The target is a PPOX class F420-dependent oxidoreductase from Micrococcales.

Target sequence: MTVQTFQALATEDFVLLTTFRRDGRAVPTPVWVAALDGRLVVSTPEGTGKLKRLAHTQRVTLQPCSRRGAPTPGTTVIEGIAEVSRDPEVRRAAEKRLLAKYRLQWRVVLLIERIVRQGRAKPRPVVIIDPTPAG

Starting binder: MSEEEFKKLLKENKKLIYEELDKPKDAKDFIEFVVPLAIVFLEMGMSEKDLRKFILKILKKYAKKYGLDPEKDFEEILQKVGSELSQ

This is the structural model for those sequences.
């Protein structure tokens, strides 16, 4: 088993972000991540299941994964605490980091979202994640 | 989504797509934008036949603006798409 740090997650192409339903059921989704001020940030459109689950449970887990969400062999699950920000300054900072990391793929994501929503992009709140202290 | 739903979605949003294709600074940026766009179009339900038509169409449309060689750049885009899908 290879131990990876929370900070090393920011260098992964995809991270499996697990959020939890009220009944405790885990819901894993692969996401893009970037580093912002020593924290991890994820941009996701308003109204997604991740945001609904985070409204009542801030606990998350993180693990490197493939584009399709298959956990990367030899890696561990890292515990985290997430908060959601809709502050325009936070969104701009996070989007700048995501653009820097993913380059033109980020612009494709935004275009596809506008297309799917018939010419209207939804706001993209930022999920800000810190490591959970070892207990 | 179905291929039919995807074709309708593209037709209704052609203006938005072409606005984004107009933003790259040079040929390199254009190709770097088109590759991930092509991958997402396939994932959304575009057939490989229609994808090839779309790629050729935009290469010809923007050839003068970006100094593209449609035949050569078509092969480059397809190779990059195939490489990305195999990862």
């Amino acid at each position: 088993m290879t131990v990876q740090t929370f900070q090393a997650l920011a260098t992964e192409d995809f991270v499996l972000l697990t959020t939890f339903r009220r009944d405790g059921r885990a819901v894993p989704t692969p996401v893009w991540v970037a580093a912002l001020d020593g924290r991890l940030v994820v941009s996701t459109p308003e109204g997604t299941g991740k945001l609904k689950r985070l409204a009542h449970t801030q606990r998350v887990t993180l693990q490197p994964c493939s584009r399709r969400g298959a956990p990367t062999p030899g890696t561990t699950v890292i515990e985290g605490i997430a908060e959601v920000s809709r502050d325009p300054e936070v969104r701009r900072a996070a989007e700048k980091r995501l653009l820097a990391k993913y380059r033109l793929q980020w612009r494709v994501v935004l275009l596809i979202e506008r297309i799917v929503r018939q010419g209207r992009a939804k706001p993209r709140p930022v999920v800000i994640i810190d490591p959970t202290p070892a207990g | 989504m179905s291929e039919e739903e995807f074709k309708k979605l593209l037709k209704e949003n052609k203006k938005l797509i072409y606005e984004e294709l107009d933003k790259p600074k040079d040929a390199k940026d254009f190709i770097e934008f088109v590759v991930p766009l092509a991958i997402v179009f396939l994932e959304m339900g575009m057939s490989e036949k229609d994808l090839r038509k779309f790629i050729l169409k935009i290469l010809k449309k923007y050839a003068k603006k970006y100094g593209l060689d449609p035949e050569k750049d078509f092969e480059e885009i397809l190779q990059k798409v195939g490489s990305e899908l195999s990862q």

All structures and binding outcomes here were predicted by computation, and none came from an assay.

The first variant was N13K + M44L. The binder's N13, in helix 1, lay against the target's I115, and M44, in helix 2, against the target's I112. The pair was predicted to be unfavorable for binding. The variant could not be placed reliably on the target, so its contacts were unknown. A charge beside one isoleucine or a branched side chain beside the other may have fitted poorly.

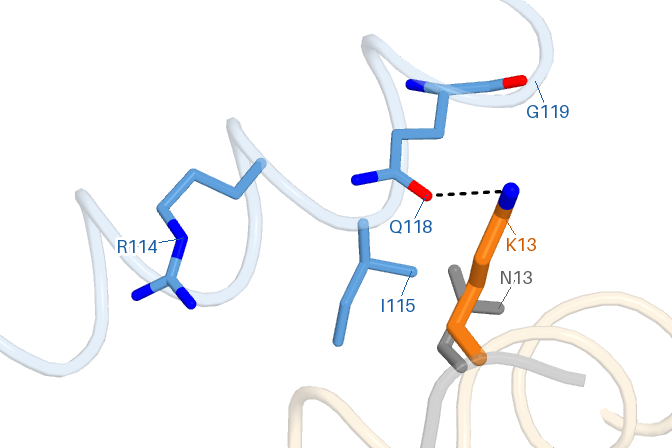
N13K near target R114, I115 and Q118, with the old side chain gray, the new one orange and target residues blue. Dashes in these pictures mark polar contacts in a single prediction; some don't hold up in repeat predictions, and the text doesn't count them.

E20Q + F41H changed the binder's E20 in helix 1, which touched target L111, and F41 in helix 2, which touched target I112. Its predicted affinity came out behind the current lead, still the starting design. No dependable binding geometry emerged. Histidine is more polar than phenylalanine and may have covered I112 less well, while glutamine removed a charge near target arginines.

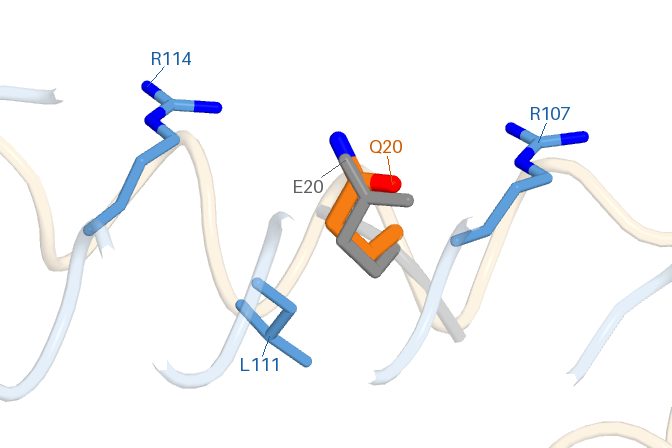
E20Q, overlaid on the earlier design's pose, with target R107, L111 and R114.

In K23E + V40I, the original helix 1 lysine sat near the like-charged target R107, and the helix 2 valine met target V108 and I112. Once both were replaced, the modelled interaction weakened. The binder's position was uncertain. Removing a repulsion should help in principle, so the extra bulk at 40 was a plausible, though unproven, cause.

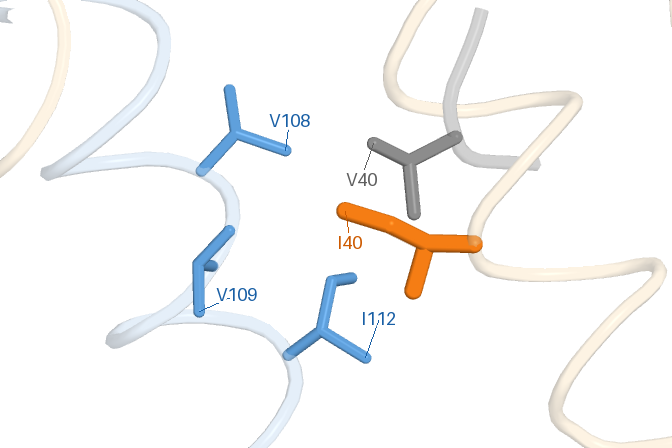
V40I with target V108, V109 and I112.

L9F + L16T altered two leucines in the binder's helix 1: L9 rested on target I115 and V116, while L16 only grazed L111 and R114. With these replacements, predicted binding went down. There were no trustworthy contacts to inspect, but a rigid ring may have suited the aliphatic patch less than leucine did.

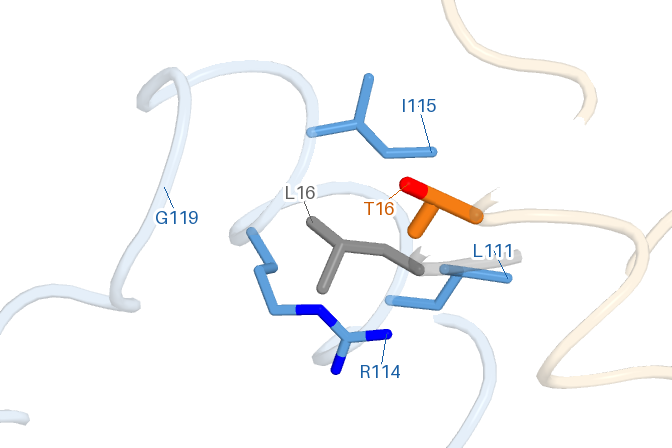
L16T with target L111, R114 and I115.

N13Q + L37Q replaced the binder's contact with target I115 and a helix 2 leucine that leaned on target V108. Predicted affinity fell. The arrangement of the complex was unresolved. An amide at 37 would have faced a hydrocarbon surface offering no hydrogen bond in exchange for lost water.

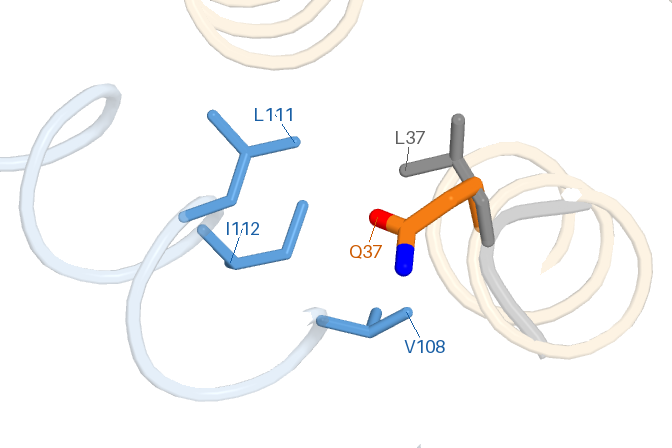
L37Q, overlaid on the earlier design's pose, with target V108, L111 and I112.

Next came P36S + E84M. The binder's P36, within helix 2, touched target Q105 and V108, and E84, in helix 4, brushed target R67. The computed verdict was an improved binder, which became the current lead. S36 kept both of proline's partners, and M84 lightly touched Q105. Such similar contacts explained little, although serine may have relaxed the helix by restoring the backbone NH that proline lacks.

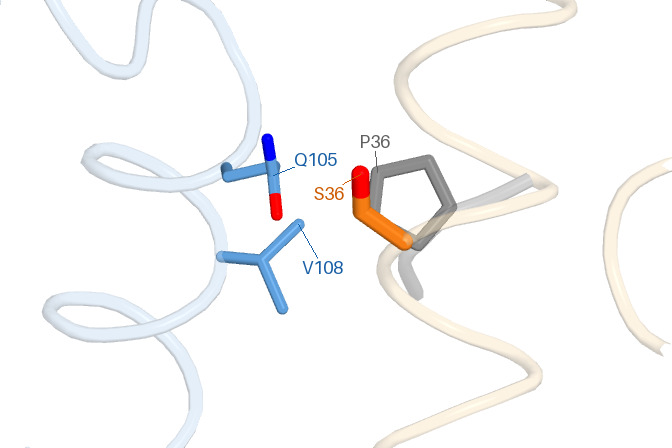
P36S with target Q105 and V108.

N13F + E20Y put aromatic rings on the binder's helix 1. In the current lead, N13 met target I115, and E20 touched L111 and formed a salt bridge with R107. The pair was predicted to be strongly unfavorable. No credible pose was found. Tyrosine could not preserve the salt bridge, and either ring may have been too large.

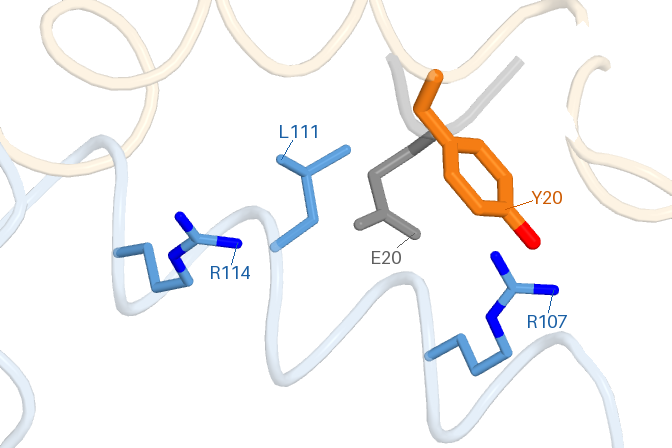
E20Y, overlaid on the earlier design's pose, with target R107, L111 and R114.

N13E + V40H changed the binder residues lying against target I115 and against V108 and I112, respectively. Its predicted affinity came out far behind the current lead. The contacts could not be established, but both replacements probably brought larger, polar groups onto a nonpolar surface.

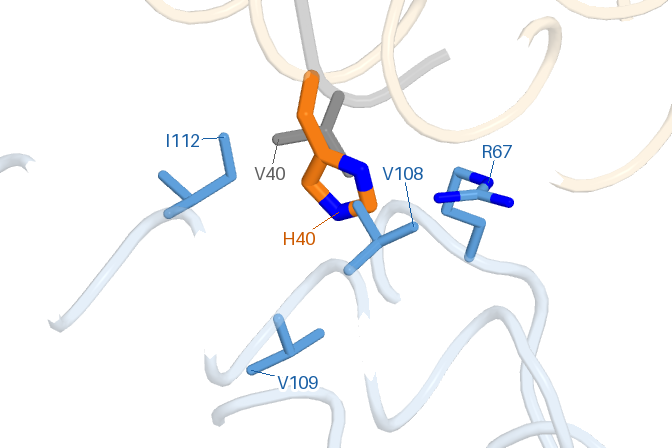
V40H with target R67, V108, V109 and I112.

E32R + L37V lay within the binder's helix 2, where E32 now touched target L104 and L37 touched V108. Once these were introduced, the modelled interaction weakened sharply. The binder had no well-defined placement. Arginine may have been repelled by the nearby target R103, and valine may have been too short to fill leucine's space.

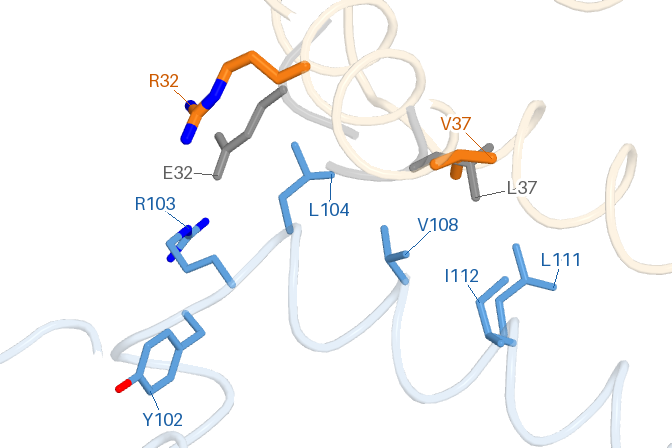
E32R and L37V with target R103, L104, V108 and I112.

F33E + I39T also affected helix 2. The binder's F33 spanned target L104, R107 and V108, and I39 lay against R67 in a target loop. With this pair, predicted binding went down. The pose was unreliable. Trading a broad hydrophobic ring for a carboxylate was the likelier cost, though threonine also reduced the nonpolar surface.

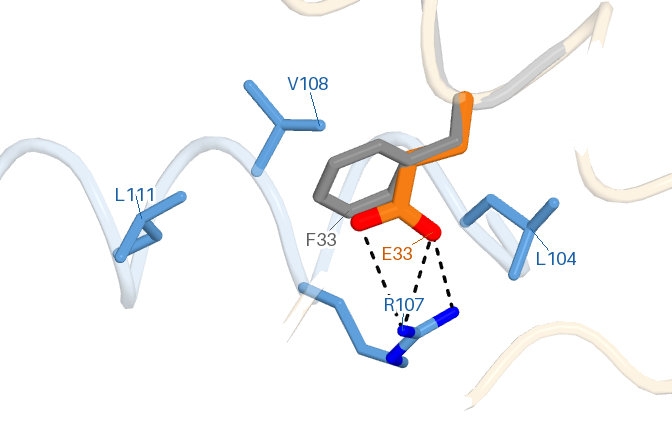
F33E with target L104, R107, V108 and L111.

F33L + L37M offered other hydrophobic side chains at the binder positions covering target L104, R107 and V108. Predicted affinity dropped steeply. No convincing complex formed in the prediction. Since both replacements were nonpolar, the result suggested that shape mattered as well as hydrophobicity at one or both positions.

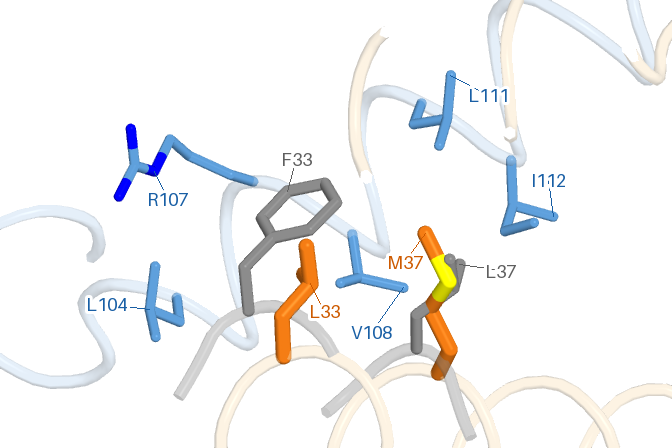
F33L and L37M with target L104, R107, V108, L111 and I112.

L37Y + V40M enlarged two binder residues that shared target V108, with V40 also reaching I112. The computed verdict was a severely impaired binder. Its orientation remained uncertain. Larger side chains on neighboring helical turns may have held helix 2 away from the target.

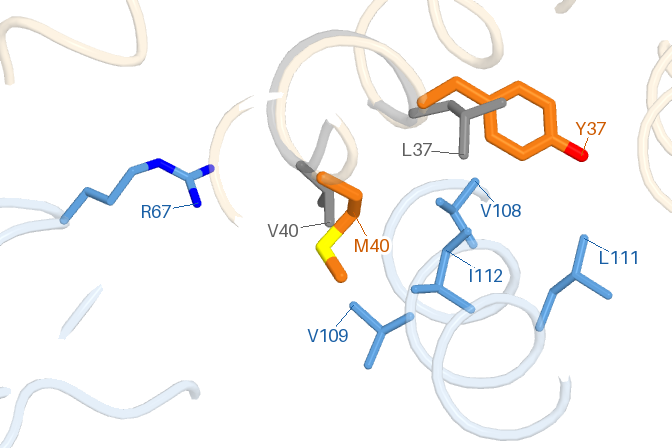
L37Y and V40M with target R67, V108, L111 and I112.

E20D + E32R shortened the binder glutamate that engaged target R107 and L111, and reversed the charge of the one beside target L104. The combination was predicted to be highly unfavorable. New contacts could not be assigned. Aspartate may have lacked the necessary reach, but E32R had now appeared in two large losses and could have contributed to both.

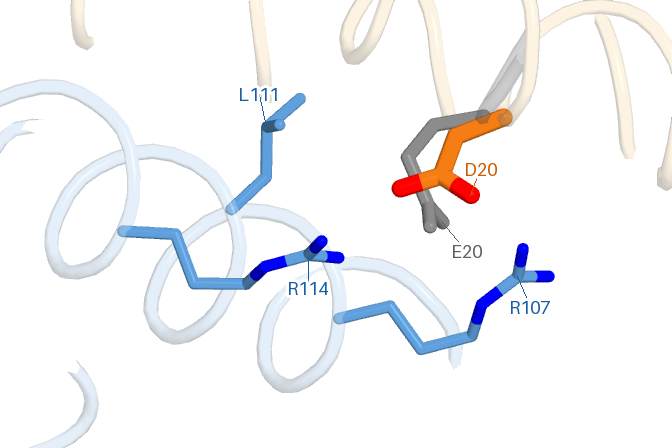
E20D, overlaid on the earlier design's pose, with target R107, L111 and R114.

In D29E + F33Q, both on helix 2, the original aspartate formed a salt bridge with target R103 and touched L104, while the phenylalanine covered L104, R107 and V108. Predicted affinity came out well behind the current lead. No settled pose emerged. D29E preserved the charge, so loss of the ring seemed the likelier cause, consistent with the other F33 variants.

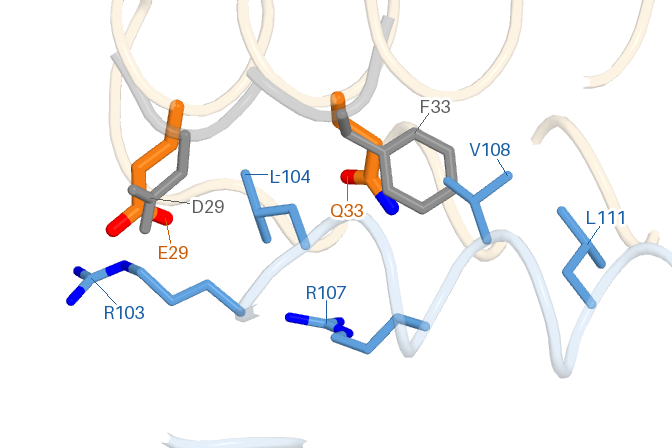
D29E and F33Q with target R103, L104, R107 and V108.

P24L replaced a proline in the binder loop after helix 1 that had no persistent target contact. Once it was introduced, the modelled interaction strengthened, and the variant became the current lead. L24 made slight contact with target L104 and R107. The binder's F33 also gained target L111, and its K23 no longer sat close to R107. This lone replacement earned the credit, perhaps by letting the loop and its neighbors settle more favorably.

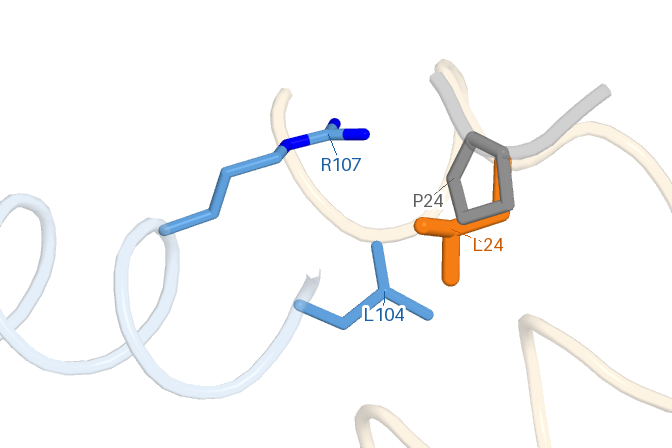
P24L with target L104 and R107.

L16D + I39V changed the binder's L16, now resting against target R114, and I39, against target R67. With both in place, predicted binding went up, and the pair was carried forward. D16 formed a salt bridge with R114, while V39 kept only a light touch on R67. The charge pair, which the earlier threonine at 16 could not supply, was a plausible source of the gain, but neither replacement was tested alone.

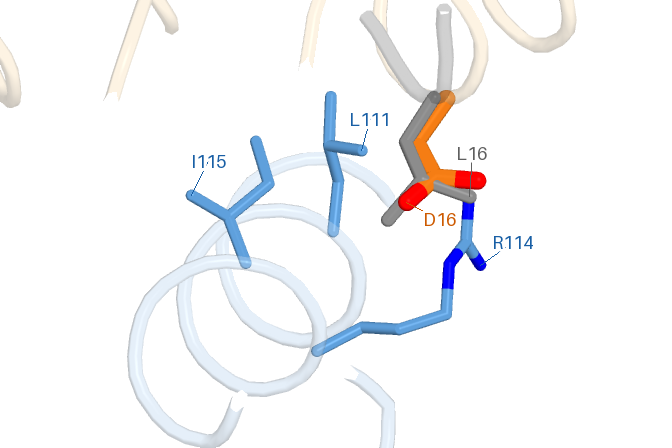
L16D with target L111, R114 and I115.

K14A + S83E changed binder residues in helices 1 and 4, neither in steady contact with the target. Predicted affinity rose, making this the current lead. The new residues made no steady contact either, but the binder's M84 now lay against target R67 and gained a backbone hydrogen bond with it. Three binder contacts disappeared: L9 with target I115, F33 with R107, and M44 with I112. The benefit was presumably indirect, perhaps through helix stability or a more negative charge facing an arginine-rich site.

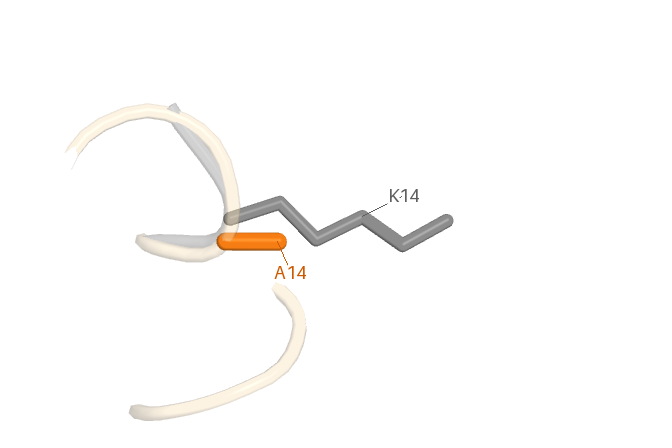
K14A, with no target residue close enough to be drawn.

V39I + V40L enlarged two helix 2 valines, which at this stage touched target R67 and I112, respectively. The computed verdict was an impaired binder. I39 still met R67, L40 reached V108 and V109 as well as I112, and the binder's F6 gained target V116. However, the binder's M84 lost its hydrogen bond and packing with R67 and its contact with Q105. Extra bulk may have shifted the binder, improving local packing at the expense of helix 4.

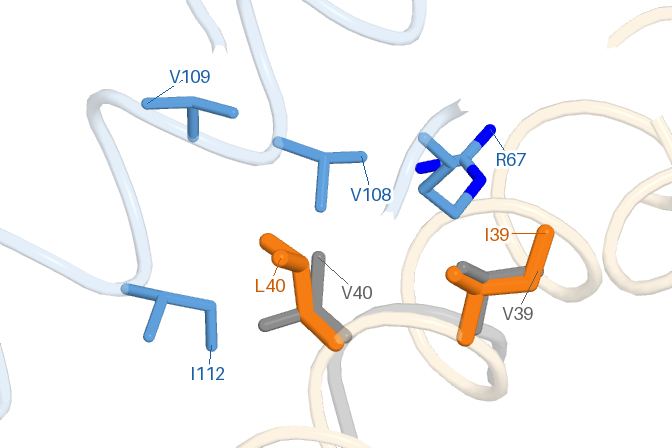
V39I and V40L with target R67, V108, V109 and I112.

L85P + Q87K altered the binder's C-terminal end. L85, in helix 4, skimmed target R67, and Q87, just beyond the helix, shared a backbone-to-backbone hydrogen bond with it. The pair was predicted to be very unfavorable. P85 still brushed R67, but K87 had no lasting contact, and M84 again lost all its interactions with R67 and Q105. Proline probably distorted the helix end, and lysine may have been repelled by the arginine.

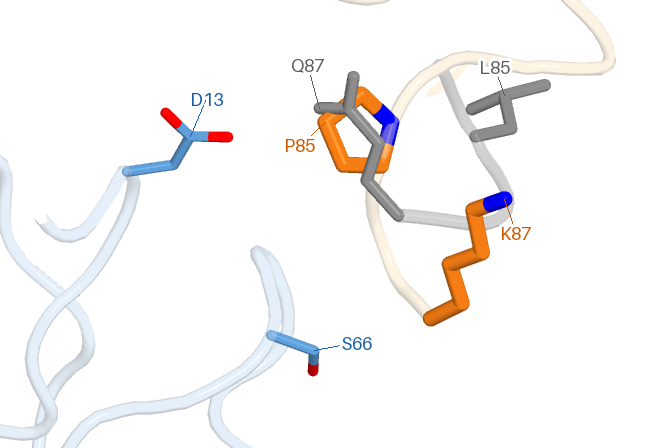
L85P and Q87K with target D13 and S66, the old binder overlaid on the new pose.

The best design was therefore the lead reached with K14A + S83E, carrying K14A + L16D + P24L + P36S + I39V + S83E + E84M. It was predicted to bind far better than the starting design, with a confidently modelled interface.

Final binder: MSEEEFKKLLKENAKDIYEELDKLKDAKDFIEFVVSLAVVFLEMGMSEKDLRKFILKILKKYAKKYGLDPEKDFEEILQKVGEMLSQ

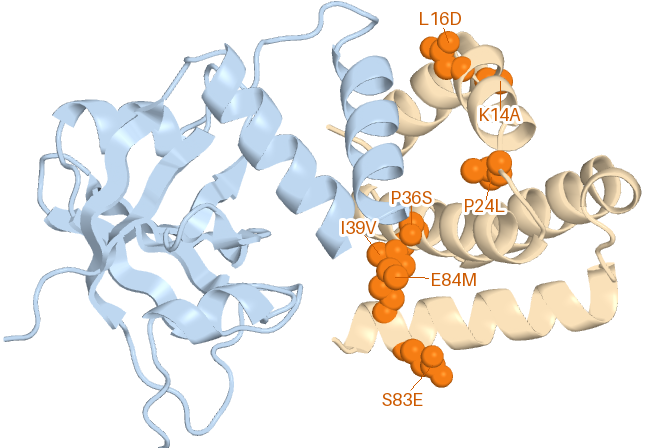
The whole final complex, with the target pale blue, the binder pale orange and side chains that differ from the start as orange spheres.

Overall, the predictions favored a closely fitted hydrophobic face against the target's helical L104, V108, L111, I112 and I115. The binder supplied an aromatic F33 across the first three, L37 against V108 and I112, a compact V40 and an aromatic F41 against I112, and I17 with the small, neutral N13 against I115. S36 fitted beside target Q105 and V108. Every variant that changed binder position 13, 33, 37 or 40 was predicted to bind less well, even with conservative replacements, although all were paired changes that left individual blame uncertain.

Around that face, the predictions favored acidic side chains near the target's arginines. In the final model, binder E20 paired with target R114 and E43 with R67, while the D16 salt bridge seen earlier was no longer evident. Target R67 also provided a second anchor, through packing with binder V39 and M84 and backbone hydrogen bonds with M84 and Q87. The gains came largely from the margins of the hydrophobic face, including the loop leucine at binder position 24. The predictions argued against new polar groups or extra bulk within that face, added positive charge near the arginines, and changes that pulled the binder's C-terminal end away from R67.